# Mutating a minibinder against a Bosea cupin

The target is a cupin, or possibly one domain of it, from an unclassified Bosea.

Target sequence: MNLLEHETQPLEKWRDGVMTLMRVSALVKAHQLCIFEQFCDPGLGAPLHIHAVEEVLEVMEGTAEIHLSGQTRIVQSNVSVLIPAGAKHGFKNIGTGILKVRATLAAPIFEASYDDRAELSRRYVP

Its binding site is made of loops, met by two helices of an 84-residue minibinder.

Starting binder: GEEERYYVRKVIKNAYLVVKNLDEEDKKKLKQQFADILRSYFNKFGSDDAEEIAIEIAKEEREVQGMSDDIFNYILEVIKIAAQ

The two are predicted to dock like this:
């Protein structure tokens, strides 16, 4: 039984004002899923980008402005957004407190391409 | 083995399904991302013939899906990058 104790997982700064906890990935021997949580300061989040795989983005706490395929929606907590593979998307915290989101990718690693830069951040250890 | 072929096939099938409906700019951006995923499986299983297995699977999926030459060549490039 592979129990993943969250308290042992490192908090990582992915961008200024955006902290990430990688919960499930190839680092813990997942084959098909990557799951991470992000804590975003007001006004911050993820710039427009694409993934090679399908994603579920859940707003767990706070309020996000979510961009998906040219559409924008304000999304409250307890809502999930299904993001097709290859669909351009991003989000930002439009509230006054910390935005907490949880992302699930249909691959064992994180991978993304951003409009203005390449950010290839992967959590894979053999 | 059978487990490696299963995951490699999943990457190849997903790549086909995703890129057949994308413009060339987005296809180009995703190439490295597909390769990174595929490489994670190559590294996990460590087989010496991983690239050859992936090419064989791509040929099988080409026939099953009816892939265009352009998409098939794209997938071969993904495999080549993943094997580097």

The binder's first helix lies against target Gln32, Ala52 and Ala85, while its second runs from target Ile50 past Glu111 to His31. All structures and binding effects described here are computed, not measured in a laboratory. Each trial mutates the running best, initially the starting binder.

## Trial 1: serine 40 to alanine

Does this variant bind worse than the running best?

Prediction: No, it is equivalent, and serine stays. On the second helix, Ser40 grazes target Pro108 and Ile109, whereas alanine rests against target Pro126. Exchanging these small contacts apparently gains little.

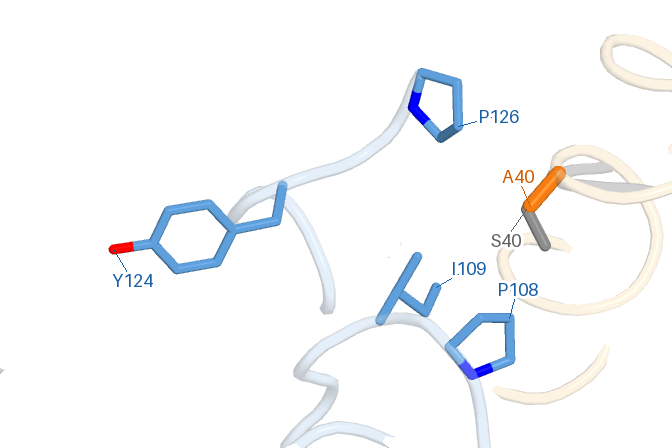
Serine 40 to alanine near target Pro108, Ile109 and Pro126, with the old side chain gray, the new orange and target residues blue. Each close-up shows one of several predicted models, with close polar atoms joined by dashes; only those that persist from model to model count as bonds in the text.

## Trial 2: lysine 44 to leucine

Is binding preserved with this mutation?

Prediction: Preserved and improved, so Leu44 joins the running best. Both side chains lean on target His31 from the second helix. The benefit may come from removing a positive charge beside that histidine.

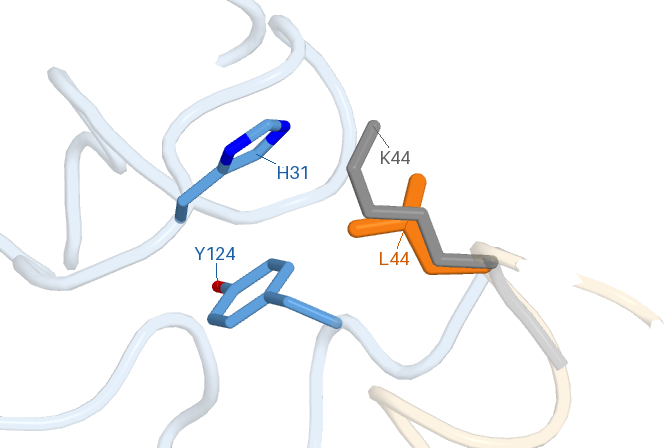
Lysine 44 to leucine near target His31 and Tyr124.

## Trial 3: leucine 30 to glutamine

Is this variant worth synthesizing for tighter binding?

Prediction: No, it probably binds far worse, and leucine stays. Leu30, on the second helix, nestles against target Ile50 and Ala52. Glutamine cannot be placed reliably, but a polar amide plausibly suits this nonpolar patch poorly.

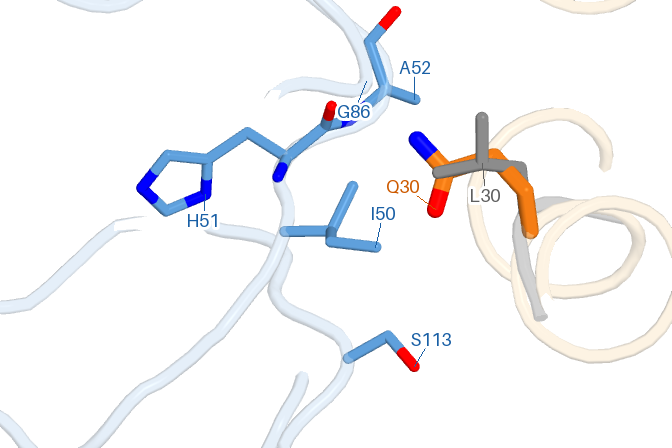
Leucine 30 to glutamine near target Ile50, His51 and Ala52.

## Trial 4: valine 18 to threonine, aspartate 26 to glutamate

Does this pair help, hurt or make no difference?

Prediction: It hurts greatly and is dropped. Threonine keeps valine's contact with target Ala85 but brings a hydroxyl to a nonpolar spot. On the second helix, Asp26 brushes target Ile50, while glutamate finds no lasting partner. Either mutation could be responsible.

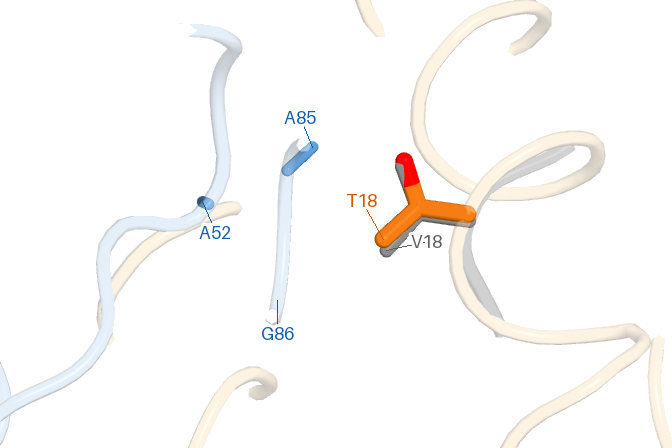
Valine 18 to threonine near target Ala52, Ala85 and Gly86.

## Trial 5: leucine 30 to alanine, tyrosine 41 to isoleucine

Are these mutations harmful or helpful to the complex?

Prediction: Very harmful, and neither is kept. Alanine loses leucine's packing against target Ile50 and Ala52. Isoleucine gives up tyrosine's hydrogen bond to the target's His31 backbone and only skims its Pro108. Binder Lys10 also loses its hydrogen bond to target Gln32. The second helix probably loosens at two points, though their costs cannot be separated.

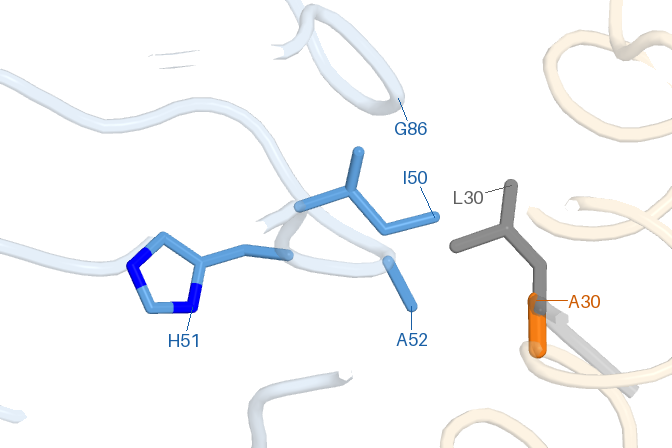
Leucine 30 to alanine near target Ile50, His51 and Ala52.

## Trial 6: lysine 10 to arginine, glutamine 33 to serine

If adopted, would this pair be worth keeping?

Prediction: Yes, binding improves, and both are carried forward. On the first helix, arginine keeps lysine's hydrogen bond to target Gln32 and adds packing, while binder Tyr7 gains a bond to the same residue. On the second, serine gives up glutamine's bond to the target's Ile50 backbone, keeps one to its Glu111 and adds one to its Arg122. Either polar network could supply the gain.

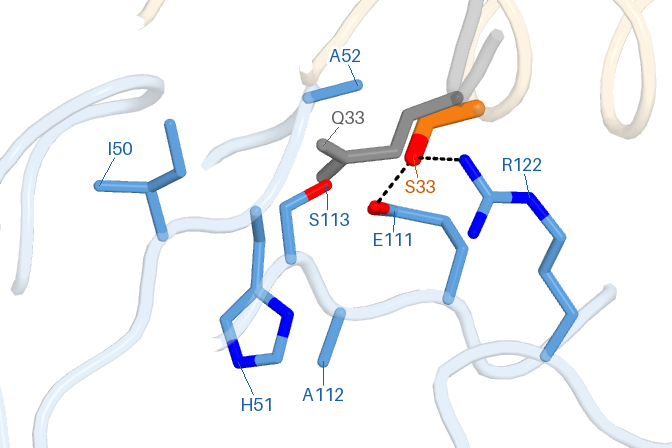
Glutamine 33 to serine near target Ile50, Glu111 and Arg122.

## Trial 7: leucine 44 to glutamine

Is this variant worse at binding than the running best?

Prediction: No, it is comparable, and leucine stays. Packing against target His31 becomes a hydrogen bond to it, suggesting that this position need not be hydrophobic.

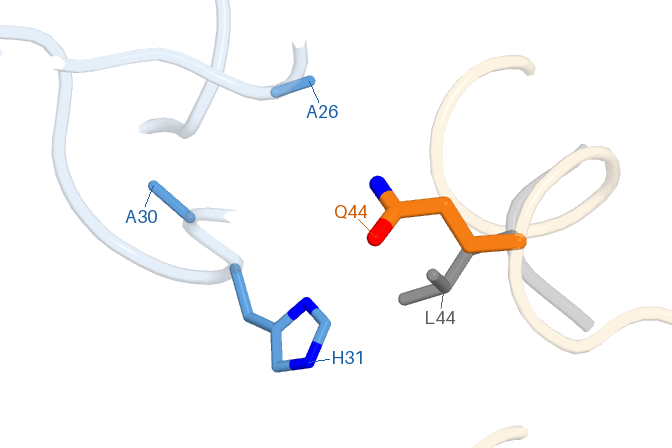
Leucine 44 to glutamine near target Ala26, Ala30 and His31.

## Trial 8: glutamine 32 to methionine

Does binding survive this mutation?

Prediction: Yes, essentially unchanged, so the running best stands. The binder's own Gln32 lies against target Arg122, while methionine makes no persistent contact. That packing appears dispensable.

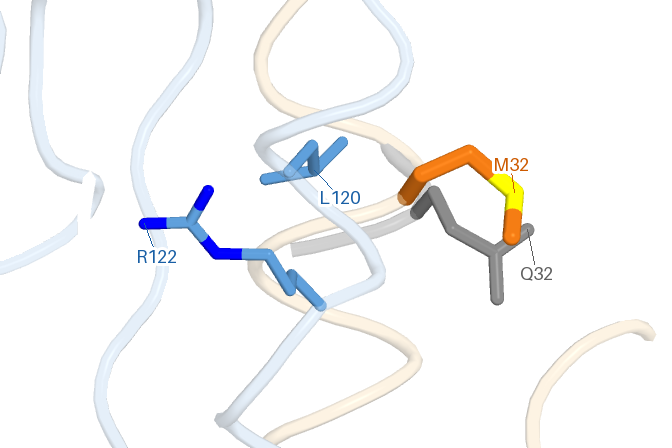
Binder glutamine 32 to methionine near target Leu120 and Arg122.

## Trial 9: serine 40 to phenylalanine

If the goal is tighter binding, is this variant worth making?

Prediction: Yes, likely so, and it becomes the running best. Serine by now touches only target Pro126, whereas the ring also reaches target Ala26, His31 and Pro108. Filling this largely nonpolar space, which alanine could not span, seems to outweigh a lost hydrogen bond from binder Asn43 to the target's Pro126 backbone.

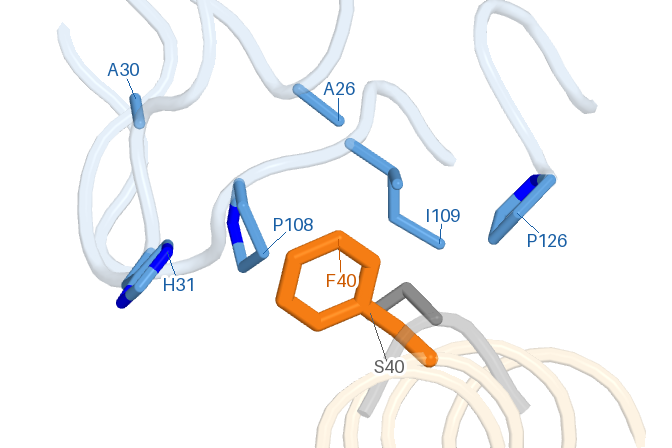
Serine 40 to phenylalanine near target Ala26, His31, Pro108 and Pro126.

## Trial 10: isoleucine 37 to valine, tyrosine 41 to serine

How does this pair rate: helps, hurts or neutral?

Prediction: It hurts badly and is discarded. Valine retains isoleucine's contact with target Ala107 but not Ile109, and serine loses tyrosine's bond to the target's His31 backbone. Both trials replacing Tyr41 fare poorly, hinting that its reach matters, although neither isolates it.

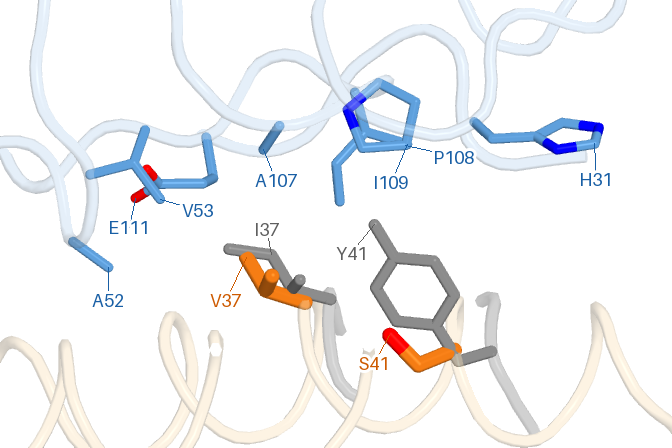
Isoleucine 37 to valine and tyrosine 41 to serine near target His31, Ala107 and Ile109.

## Trial 11: leucine 22 to tyrosine, aspartate 36 to glutamate

Is this combination helpful or harmful?

Prediction: Strongly harmful, so it is not kept. In a binder loop, tyrosine retains leucine's contact with target Gly86 and adds hydrogen bonds to the neighboring backbone. Glutamate preserves aspartate's salt bridge to target Arg122 and adds packing. Binder Asp26 loses its contacts with target Ile50 and Lys88, but these mixed changes do not explain so large a drop.

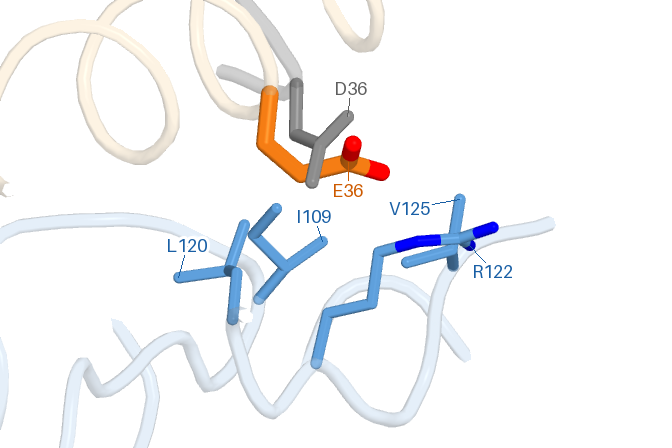
Aspartate 36 to glutamate near target Leu120 and Arg122.

## Trial 12: arginine 5 to glutamate, aspartate 36 to serine

Would these mutations be worth keeping for binding?

Prediction: Not especially; binding barely changes, and neither is adopted. Position 5, on the first helix, has no stable target contact either way. Ser36 still touches target Arg122 without the salt bridge, which therefore seems optional.

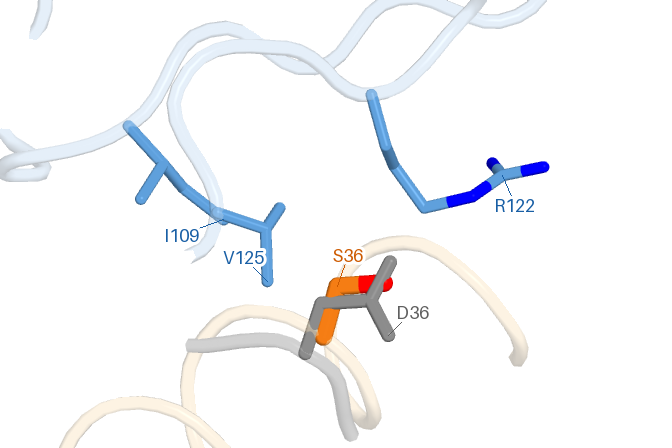
Aspartate 36 to serine near target Ile109, Arg122 and Val125.

## Trial 13: leucine 22 to phenylalanine, phenylalanine 40 to tyrosine

Does this variant bind less well than the running best?

Prediction: Yes, far less well, and it is set aside. Phe22 touches target Gly86 as leucine does. Tyr40 trades packing against target His31 and Pro126 for hydrogen bonds to His31 and the target's Ala30 backbone. Burying its hydroxyl may be costly, but both trials with a ring at 22 do badly, so the cause remains open.

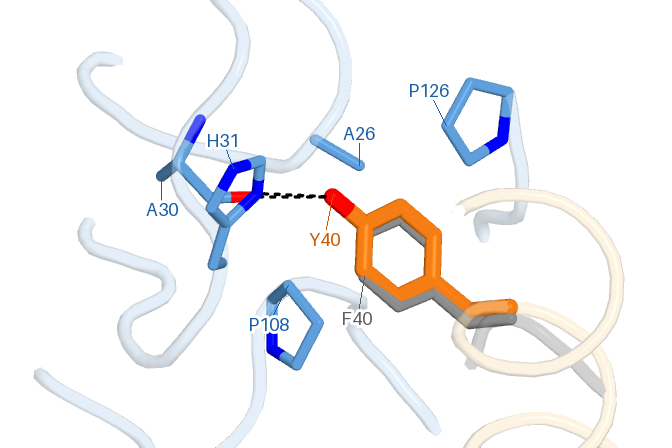
Phenylalanine 40 to tyrosine near target Ala30, His31 and Pro126.

## Trial 14: leucine 44 to tyrosine

Is binding maintained in this variant?

Prediction: Yes, at about the same level, and leucine stays. Tyrosine likewise rests on target His31. Three different uncharged residues now perform alike here, supporting the idea that lysine's charge is the drawback.

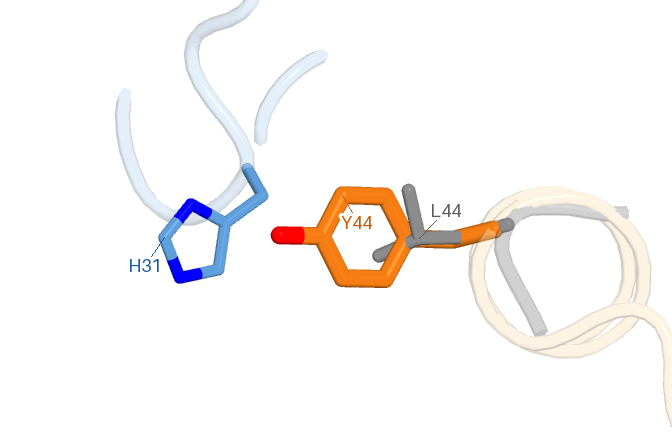
Leucine 44 to tyrosine beside target His31.

## Trial 15: serine 33 to tryptophan

Does this variant merit synthesis as a tighter binder?

Prediction: No, it probably binds much worse, and serine stays. Tryptophan touches more of the target, including His51, Leu105 and Phe110, but forfeits hydrogen bonds to its Glu111 and Arg122. Binder Asp36 also ends up near the like-charged Glu111. Crowding a charged site probably costs more than the packing returns.

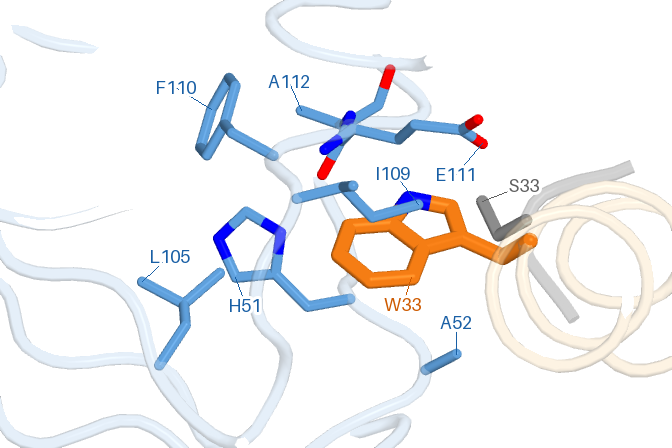
Serine 33 to tryptophan near target His51, Leu105, Phe110 and Glu111.

## Trial 16: arginine 10 to isoleucine

Does this mutation help, hurt or leave binding alone?

Prediction: It hurts, so arginine remains. Isoleucine scarcely reaches target Gln32, and the hydrogen bonds to it from binder positions 7 and 10 both vanish. A long hydrogen-bond donor seems preferable.

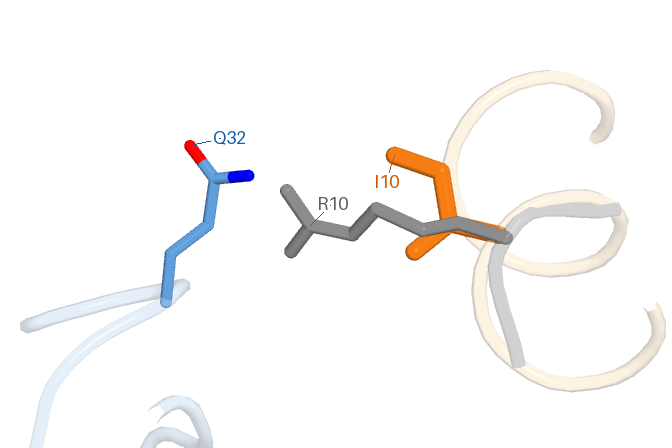
Arginine 10 to isoleucine beside target Gln32.

## Trial 17: aspartate 26 to alanine, lysine 29 to alanine

Is this pair harmful or helpful to the complex?

Prediction: Neither; it is roughly neutral and is not adopted. The alanines remove salt bridges from Asp26 to target Lys88 and from Lys29 to target Asp115, along with some packing and a backbone hydrogen bond. These may contribute little, or relief of the repulsion between binder Lys29 and target Lys88 may offset their loss.

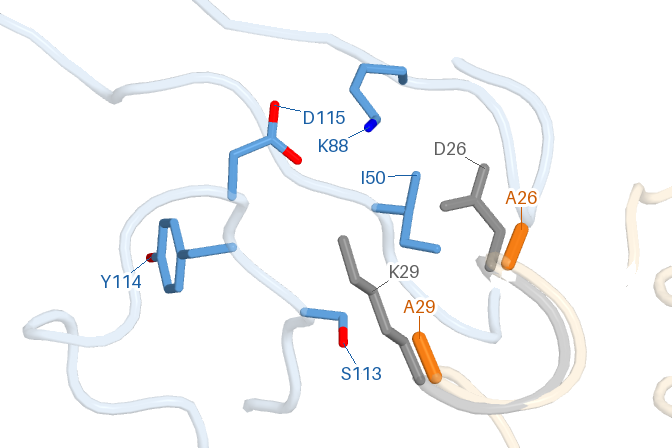
Aspartate 26 and lysine 29 to alanine near target Ile50, Lys88, Ser113 and Asp115.

## The final design and what the target favors

The overall best carries lysine 10 to arginine, glutamine 33 to serine, serine 40 to phenylalanine and lysine 44 to leucine. It is predicted to bind far better than the start, with a confidently modelled interface.

Final binder: GEEERYYVRRVIKNAYLVVKNLDEEDKKKLKQSFADILRFYFNLFGSDDAEEIAIEIAKEEREVQGMSDDIFNYILEVIKIAAQ

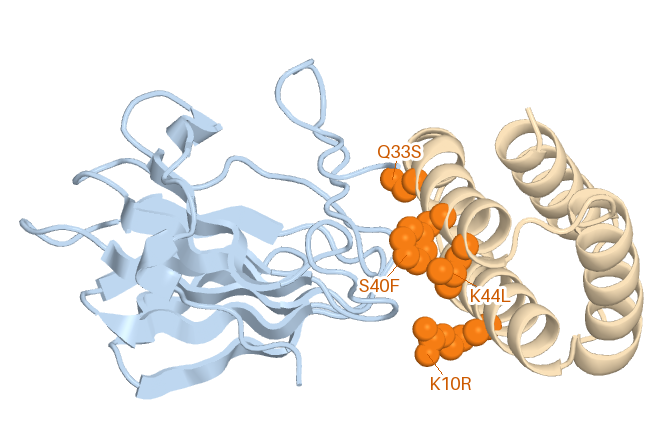
The final complex, with the target pale blue, the binder pale orange and side chains that differ from the start as orange spheres.

The predictions favor nonpolar anchors on the binder's second helix: leucine at 30 against target Ile50 and Ala52, and phenylalanine at 40 among target Ala26, His31, Pro108 and Pro126. They also favor a long donor at 10 for target Gln32, a small polar residue at 33 for target Glu111 and Arg122, and an uncharged residue at 44 beside target His31. Paired mutations suggest, less firmly, keeping binder Val18, Leu22, Ile37 and Tyr41.

The same predictions argue against glutamine at 30, tryptophan at 33, isoleucine at 10 and possibly aromatic rings at 22. Salt bridges from binder positions 26, 29 and 36 look dispensable, and extra contacts alone do not ensure tighter predicted binding.